Refining a nanobody against type-4 uracil-DNA glycosylase

The target is type-4 uracil-DNA glycosylase from Bacillota: MKEQELQKLNNKILEEHKDKEIVLGDGTVDSSIILVGEAPGANEVKLKKPFVGQAGKHLEEFLDILELQRKELYITNTVKFRPTRISKKTGRKINRAPSKKAIESFKEYLLTEIDIIKPDFIVTLGNIPLKTLVEDSNVKIGELHGKLQKVCINNKEYILFPLYHPAAVIYRKELKEVYYNDLYKLKEVLKKKVY

The starting nanobody, numbered sequentially like the target: QVQLQESGGGLVQAGGSLRLSCAASGYTDSIIKTGWYRQAPGKEREFVAAIFRRGLTFYADSVKGRFTISRDNAKNTVYLQMNSLKPEDTAVYYCAAFVNGDDLRDYWGQGTQVTVSS

Structure prediction before any mutation:
Amino acid sequence: MKEQELQKLNNKILEEHKDKEIVLGDGTVDSSIILVGEAPGANEVKLKKPFVGQAGKHLEEFLDILELQRKELYITNTVKFRPTRISKKTGRKINRAPSKKAIESFKEYLLTEIDIIKPDFIVTLGNIPLKTLVEDSNVKIGELHGKLQKVCINNKEYILFPLYHPAAVIYRKELKEVYYNDLYKLKEVLKKKVY
Amino acid sequence: QVQLQESGGGLVQAGGSLRLSCAASGYTDSIIKTGWYRQAPGKEREFVAAIFRRGLTFYADSVKGRFTISRDNAKNTVYLQMNSLKPEDTAVYYCAAFVNGDDLRDYWGQGTQVTVSS
Repeated sequence: MKEQELQKLNNKILEEHKDKEIVLGDGTVDSSIILVGEAPGANEVKLKKPFVGQAGKHLEEFLDILELQRKELYITNTVKFRPTRISKKTGRKINRAPSKKAIESFKEYLLTEIDIIKPDFIVTLGNIPLKTLVEDSNVKIGELHGKLQKVCINNKEYILFPLYHPAAVIYRKELKEVYYNDLYKLKEVLKKKVY
Repeated sequence: QVQLQESGGGLVQAGGSLRLSCAASGYTDSIIKTGWYRQAPGKEREFVAAIFRRGLTFYADSVKGRFTISRDNAKNTVYLQMNSLKPEDTAVYYCAAFVNGDDLRDYWGQGTQVTVSS
């Protein structure tokens, strides 16, 4: 059963990373769409649920535009713990991009999640999930955003739609418009036609 | 590589019902979603409903609550149940499949006429 396979994977992640605050993927194993982010933030760790902090606000807008409900997606991250560093200004923990080692150590979990669920579409947010799933560190979100990709995971082909990460583009007007235009392209792919 | 054949159109009085069928043949395992689209005379083709392989469905606002899309995987057939039909539903109805084959592309049927009389 897909539910049992996902539970076994999740237990393995928790057991192998007892030293970390893990945020597991969330959603039904029967989801048509998997949404893949970069890594959880502080609120996600606190609430043990992906996409609930600032990312959650962006997800609500994503869902409104696509006319979807959160429960219709499976939502996960490339790295399932919060990468942090200590701010030299304040002495407090702040977010950092996940290291290459962190991405590599969590990659097989992500590929296994996808292989268990076998979605119709994969939607990635930002460079990190895109590069991880295309298996080519030279690809860039700036070249592939809003363009359907074919990716092979465990000898099965999937459709991937890469988006800019909304957090990275929220304060840059030109990229914000690109992000919304790409969301409307995705809406068209989901409803009417290719593009 | 994928062929689609619509059936089930016809003439029906307002308030009536019809069920359209879209039978797929060829490389059907590569179909990601199947949808229904319609075109009335002098108007552009518009989206009606779509269903994904995994079961996610979408509906145009004008048909929500009246139309239901479904699929029978064993027959490679997608259905559109149309209830409470109105004269403005009169159109040629097309089935289309989004296919992940050599290229990502749509395949279209030839259409079936639905006419709703007042």

All structures and binding outcomes here are computed predictions, not laboratory measurements.

How does I32K change binding, given that the nanobody's I32, in CDR1, rests against target D120, F121 and I159? It sharply erodes predicted binding, and no reliable complex emerges. A long, charged side chain probably suits this partly hydrophobic spot poorly. The starting sequence remains the working design.

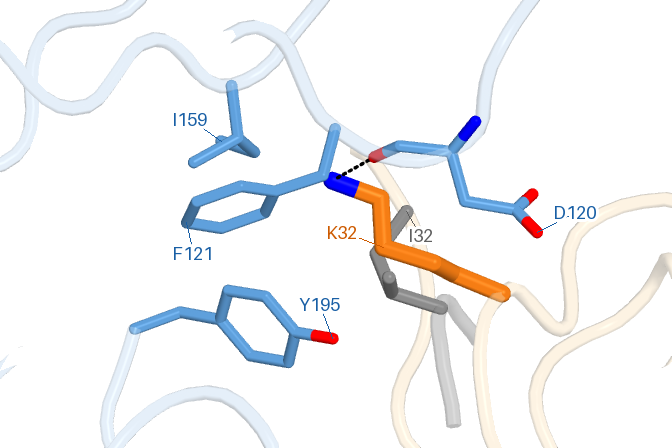
I32K near target D120, F121 and I159, with the old side chain gray, the new one orange and target residues blue. Here and below, any dashes link polar atoms that lie close in one sampled model; a bond that most other predictions lack is treated as absent in the text.

R54, in CDR2, forms a salt bridge with target D30 and contacts V29, S32 and D120, while N100, in CDR3, hydrogen-bonds to target K150 and touches I159. Is R54N with N100F a gain, a loss or neutral? A large predicted loss, with no dependable placement of the nanobody. Removing a positive charge near two aspartates may hurt, but so might the bulky phenylalanine.

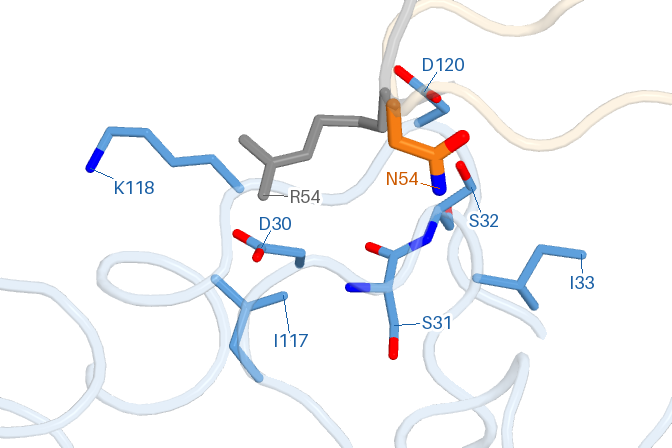
R54N overlaid on the earlier pose, near target D30, S32 and D120.

After D102G, which removes a CDR3 side chain that only grazes target K150, does the nanobody bind more or less avidly? Apparently neither; predicted binding is about the same. The glycine backbone hydrogen-bonds to K150, while R54 loses its salt bridge to target D30. The aspartate seems dispensable, but the mutation is not kept.

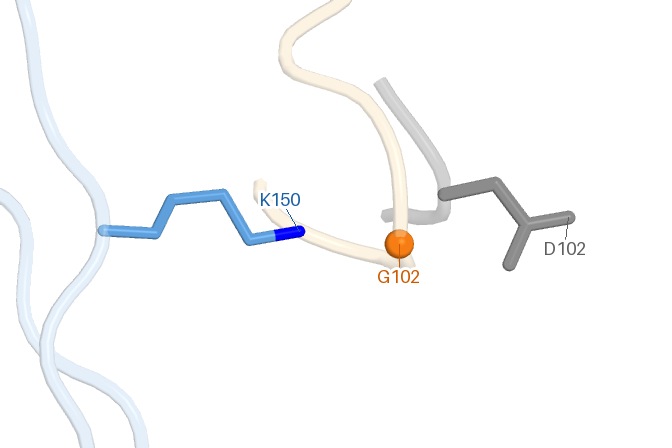
D102G beside target K150.

Is I32P with F98H harmful or helpful, when I32 meets target D120, F121 and I159, and F98, in CDR3, meets F121 and V194? Very harmful in the prediction, which yields no trustworthy complex. Proline may distort CDR1, and histidine brings polarity to a greasy patch; either could be responsible.

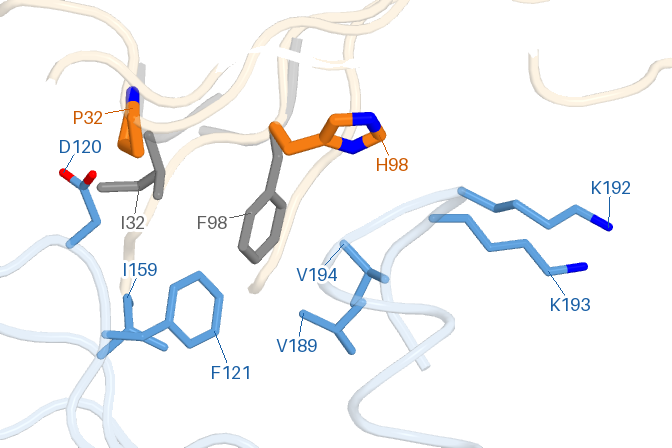
I32P and F98H overlaid on the earlier pose, near target D120, F121, I159 and V194.

N100 hydrogen-bonds to target K150 and touches I159, and L104, also in CDR3, lies against L148, K150 and I159. Would the N100V, L104I variant bind better or worse? Better, by prediction, and it becomes the working design. V100 trades the hydrogen bond for nonpolar contact with K150 and I159, while I104 only brushes K150 in this model. Valine plausibly suits the lysine's hydrocarbon stem, though the two mutations cannot be credited separately.

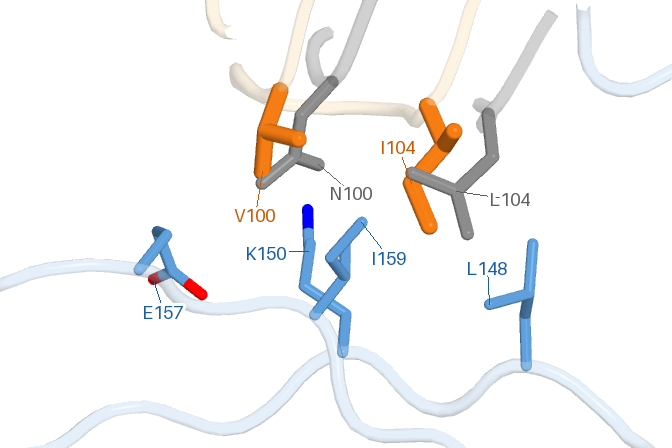
N100V and L104I near target L148, K150, E157 and I159.

What does F98L do, with F98 now touching target I159 and V194? It boosts predicted binding and is carried forward. Leucine keeps both contacts, and the nanobody's I32 regains contact with target D120. The smaller hydrophobic side chain may let the neighboring loops settle more snugly.

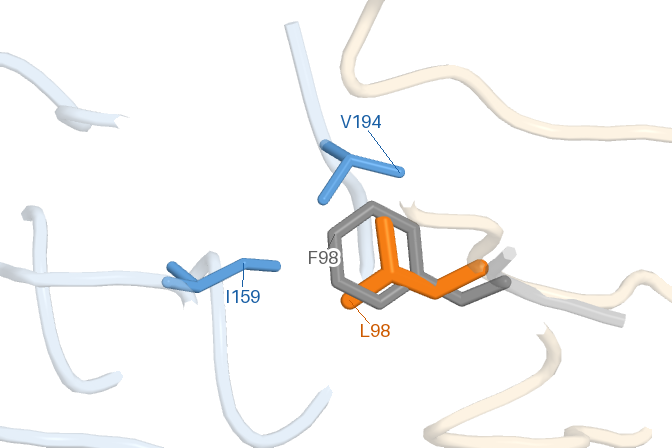
F98L beside target I159 and V194.

K33, in CDR1, hydrogen-bonds to the backbone of target V189, and R54 pairs with target D30 beside D120. Is K33M with R54D a gain, a loss or neutral? A heavy predicted loss, leaving the binding arrangement uncertain. Methionine cannot donate the lysine's hydrogen bond, and D54 would face two like charges, so both are suspects.

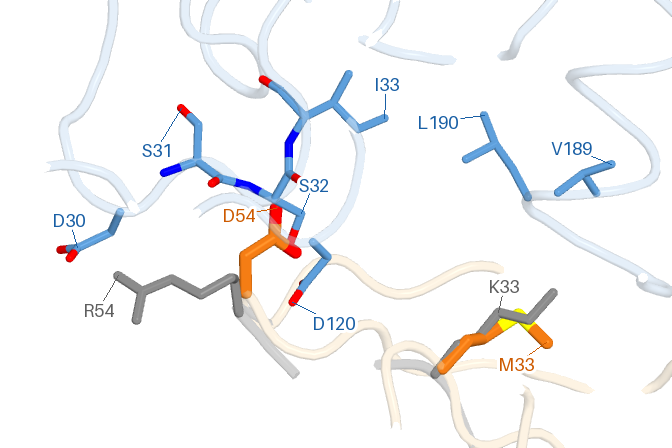
K33M and R54D overlaid on the earlier pose, near target D30, D120 and V189.

L98 contacts target I159 and V194, and I104 now reaches L148, K150 and I159. After L98F and I104L restore the original residues, is binding more or less avid? Less avid, the model suggests. F98 loses I159 and scarcely reaches V194, L104 loses K150, and the nanobody's I32 leaves target D120. This agrees with the earlier preference for leucine at 98, although position 104 may contribute.

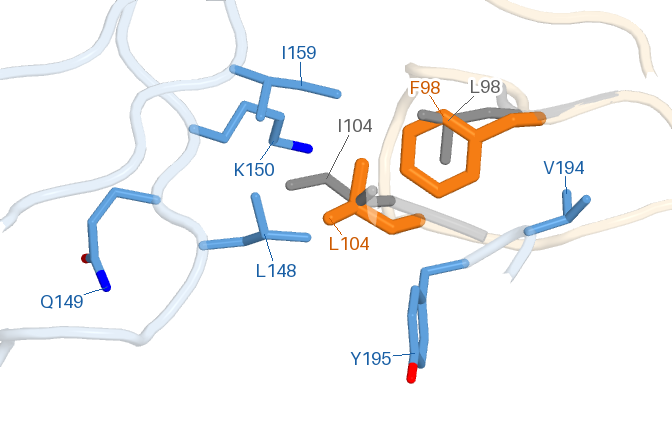
L98F and I104L near target L148, K150, I159 and V194.

Is F52D with I104T harmful or helpful, given that F52, in CDR2, covers target D120, F121 and L190, and I104 covers L148, K150 and I159? Severely harmful, as predicted: no convincing complex forms. Both mutations reduce hydrophobic surface, and D52 would probably also repel D120.

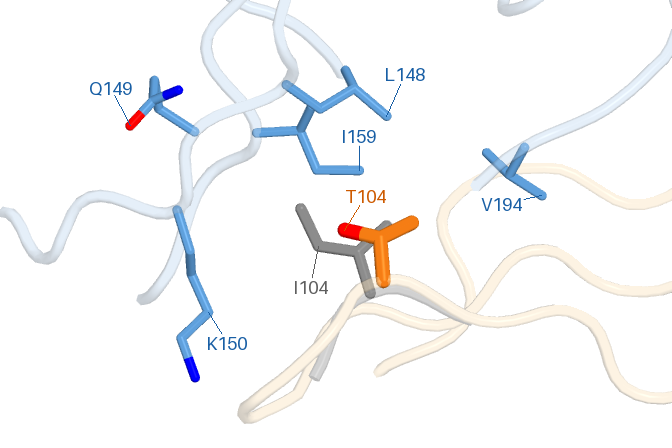
I104T overlaid on the earlier pose, near target L148, K150 and I159.

Would I104L with D106N bind better or worse, where I104 meets target L148, K150 and I159, and D106, in CDR3, touches V194? Worse than the working design, by prediction. N106 keeps V194, but L104 again loses K150, and the nanobody's L98 loses target I159. Two weaker variants now share I104L, hinting that isoleucine fits better, though neither isolates it.

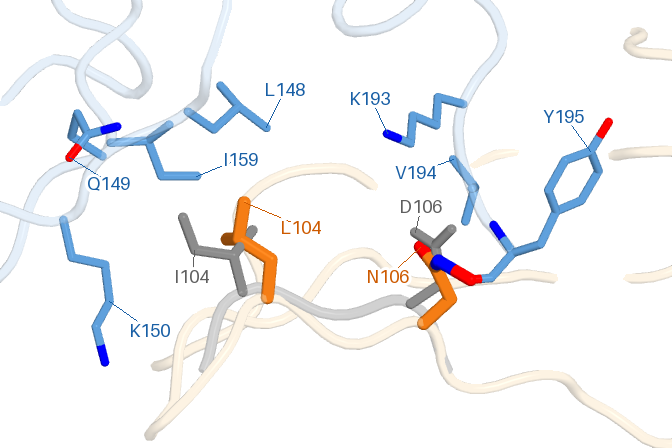
I104L and D106N near target L148, K150, I159 and V194.

I32 touches target D120 and I159, while R54 pairs with target D30 and contacts S32 and D120. How do I32T and R54K change binding? They boost predicted binding, and both enter the working design. T32 keeps the same partners. K54 gives up the salt bridge but hydrogen-bonds to the backbones of target V29 and I117, and the nanobody's K33 adds bonds to the backbones of target L190 and K192. These bonds may explain the pair's advantage, since lysine's ammonium group is well suited to carbonyl oxygens.

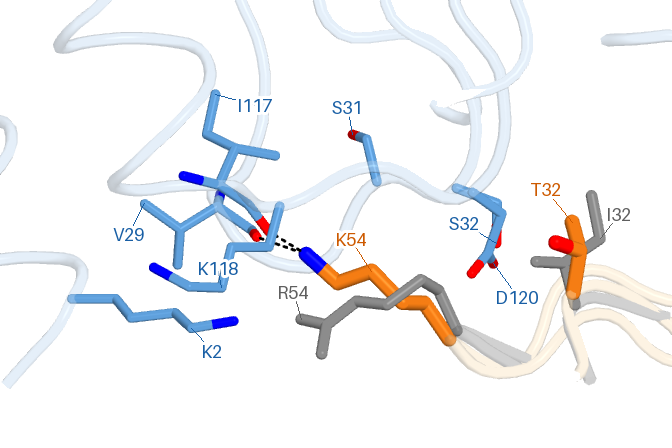
I32T and R54K near target V29, S32, I117 and D120.

In CDR2, L56 nestles among target S32, I33, L68 and E72, and F58 lies against L68, L190 and K191. Is L56I with F58S a gain, a loss or neutral? A large predicted loss. I56 retains only S32 and I33, and S58 only K191, with a new backbone hydrogen bond. Neither reaches L68, so lost hydrophobic coverage is a likely cause.

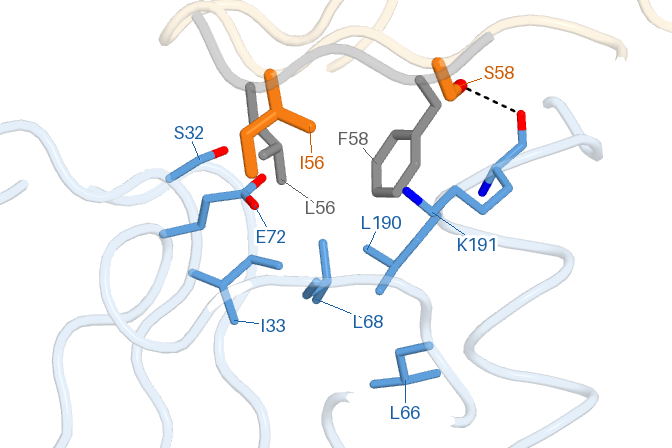
L56I and F58S near target I33, L68, E72, L190 and K191.

After L56E alone, at that same site among target S32, I33, L68 and E72, is binding more or less avid? Much less avid, it seems from the model. Glutamate hydrogen-bonds to S32 but abandons I33 and L68 and sits near the like-charged E72. One polar bond apparently cannot make up for repulsion and lost nonpolar contact.

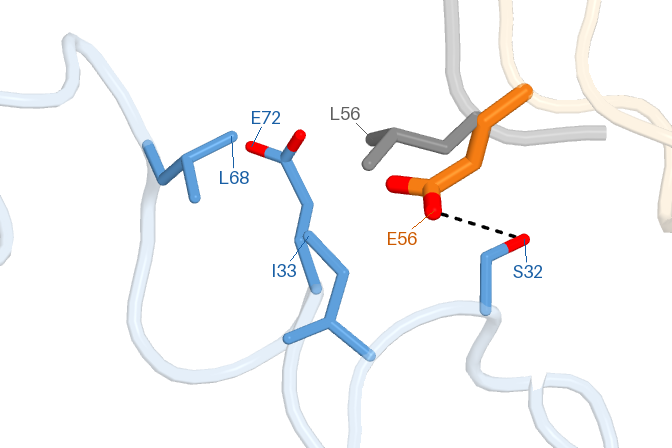
L56E near target S32, I33, L68 and E72.

Is T32F with D106W harmful or helpful, when T32 touches target D120 and I159, and D106 touches K193 and V194? Very harmful to the modelled complex. F32 keeps its partners, but W106 leaves both of its own and just skims target V189. The nanobody's V100 and I104 each lose a contact too, suggesting that one or both rings displace CDR3.

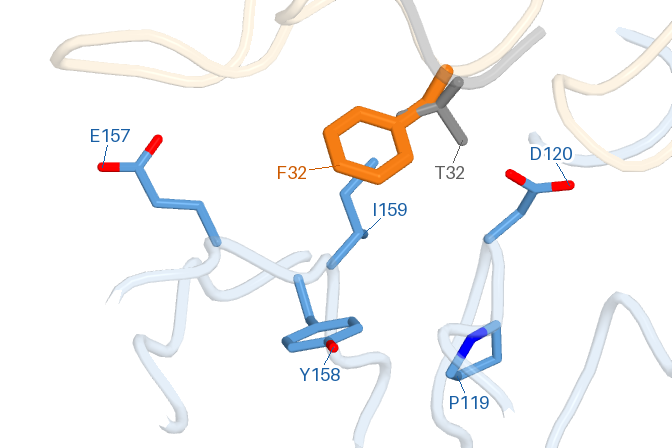
T32F near target P119, D120 and I159.

Would F58L with L98N bind better or worse, given that F58 spans target L68, L190 and K191, and L98 touches I159? Worse, according to the prediction. L58 no longer reaches L68, and N98 leaves I159 for target K193 and Y195, hydrogen-bonding to the K193 backbone. Each gives up a hydrophobic partner, which probably outweighs the new bond.

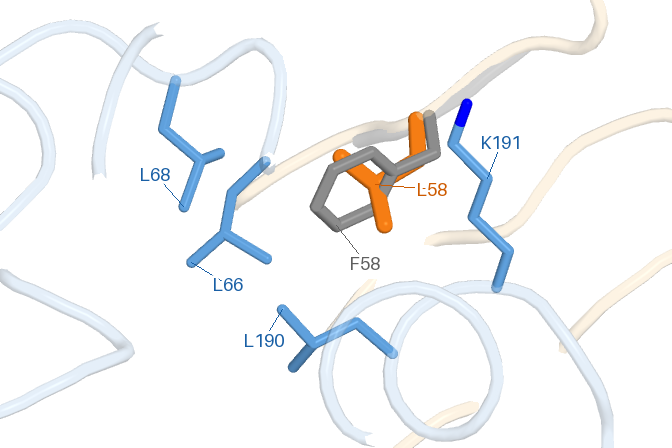
F58L near target L68, L190 and K191.

What does T32E do to binding, with T32 resting on target D120 and I159? It erodes predicted binding. Glutamate forms a salt bridge with target K156 but loses both snug contacts and brings its charge near D120. As lysine also fared poorly here, the position seems to prefer a compact, uncharged residue.

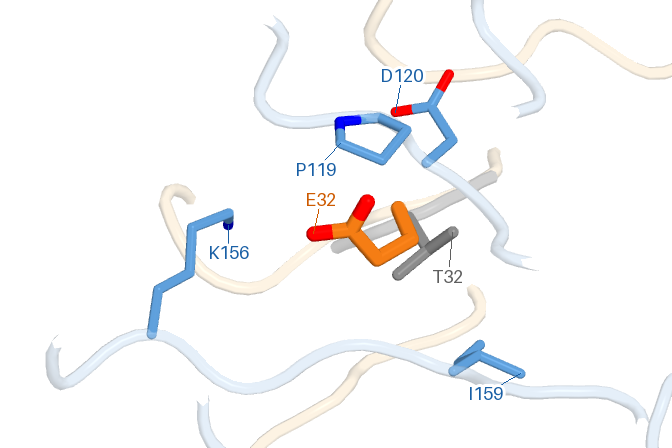
T32E near target D120, K156 and I159.

Is D106Q a gain, a loss or neutral, where D106 lies against target K193 and V194? Neutral in the prediction, and it is not adopted. Glutamine makes only glancing contact with both, suggesting that neither the aspartate's charge nor its close fit is essential.

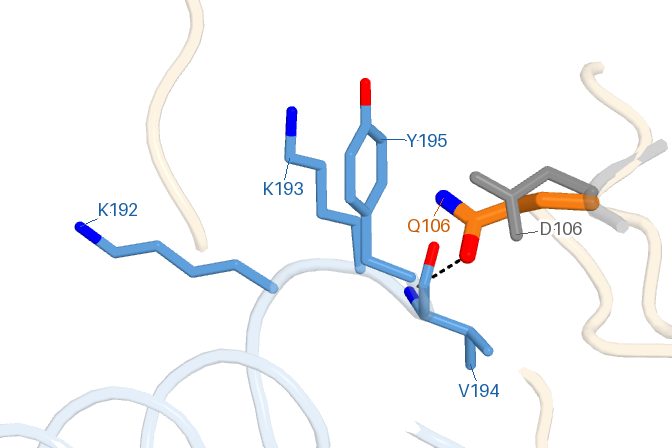
D106Q beside target K193 and V194.

Which design comes out best? The one carrying I32T, R54K, F98L, N100V and L104I, which has a confidently modelled interface and is predicted to bind far better than the start.

Its sequence is: QVQLQESGGGLVQAGGSLRLSCAASGYTDSITKTGWYRQAPGKEREFVAAIFRKGLTFYADSVKGRFTISRDNAKNTVYLQMNSLKPEDTAVYYCAALVVGDDIRDYWGQGTQVTVSS

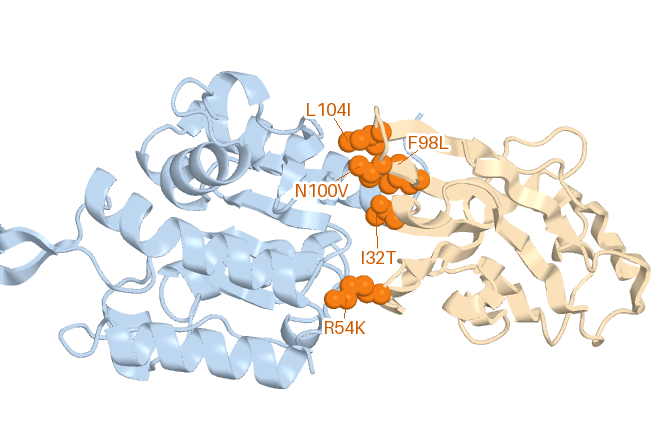
The final complex, with the target pale blue, the nanobody pale orange and side chains that differ from the start as orange spheres.

What does this target want from a binder? The predictions favor hydrophobic coverage in CDR2: F52 against target D120 and L190, L56 against I33 and L68, and F58 against L68, L190 and K191. They favor lysines at binder positions 33 and 54 that bond to the target's backbone, the first at V189, L190 and K192, the second at V29 and I117. Around target I159, they favor a compact, uncharged residue at binder position 32 and the aliphatic L98, V100 and I104. Binder positions 102 and 106 tolerate glycine and glutamine, respectively.

The predictions argue against either charge at binder position 32 and against glutamate at 56. Less certainly, because these came in pairs, they disfavor aspartate at 52 or 54, added aromatic bulk at 32, 100 or 106, and exchanging hydrophobic contact at 58 or 98 for a single hydrogen bond.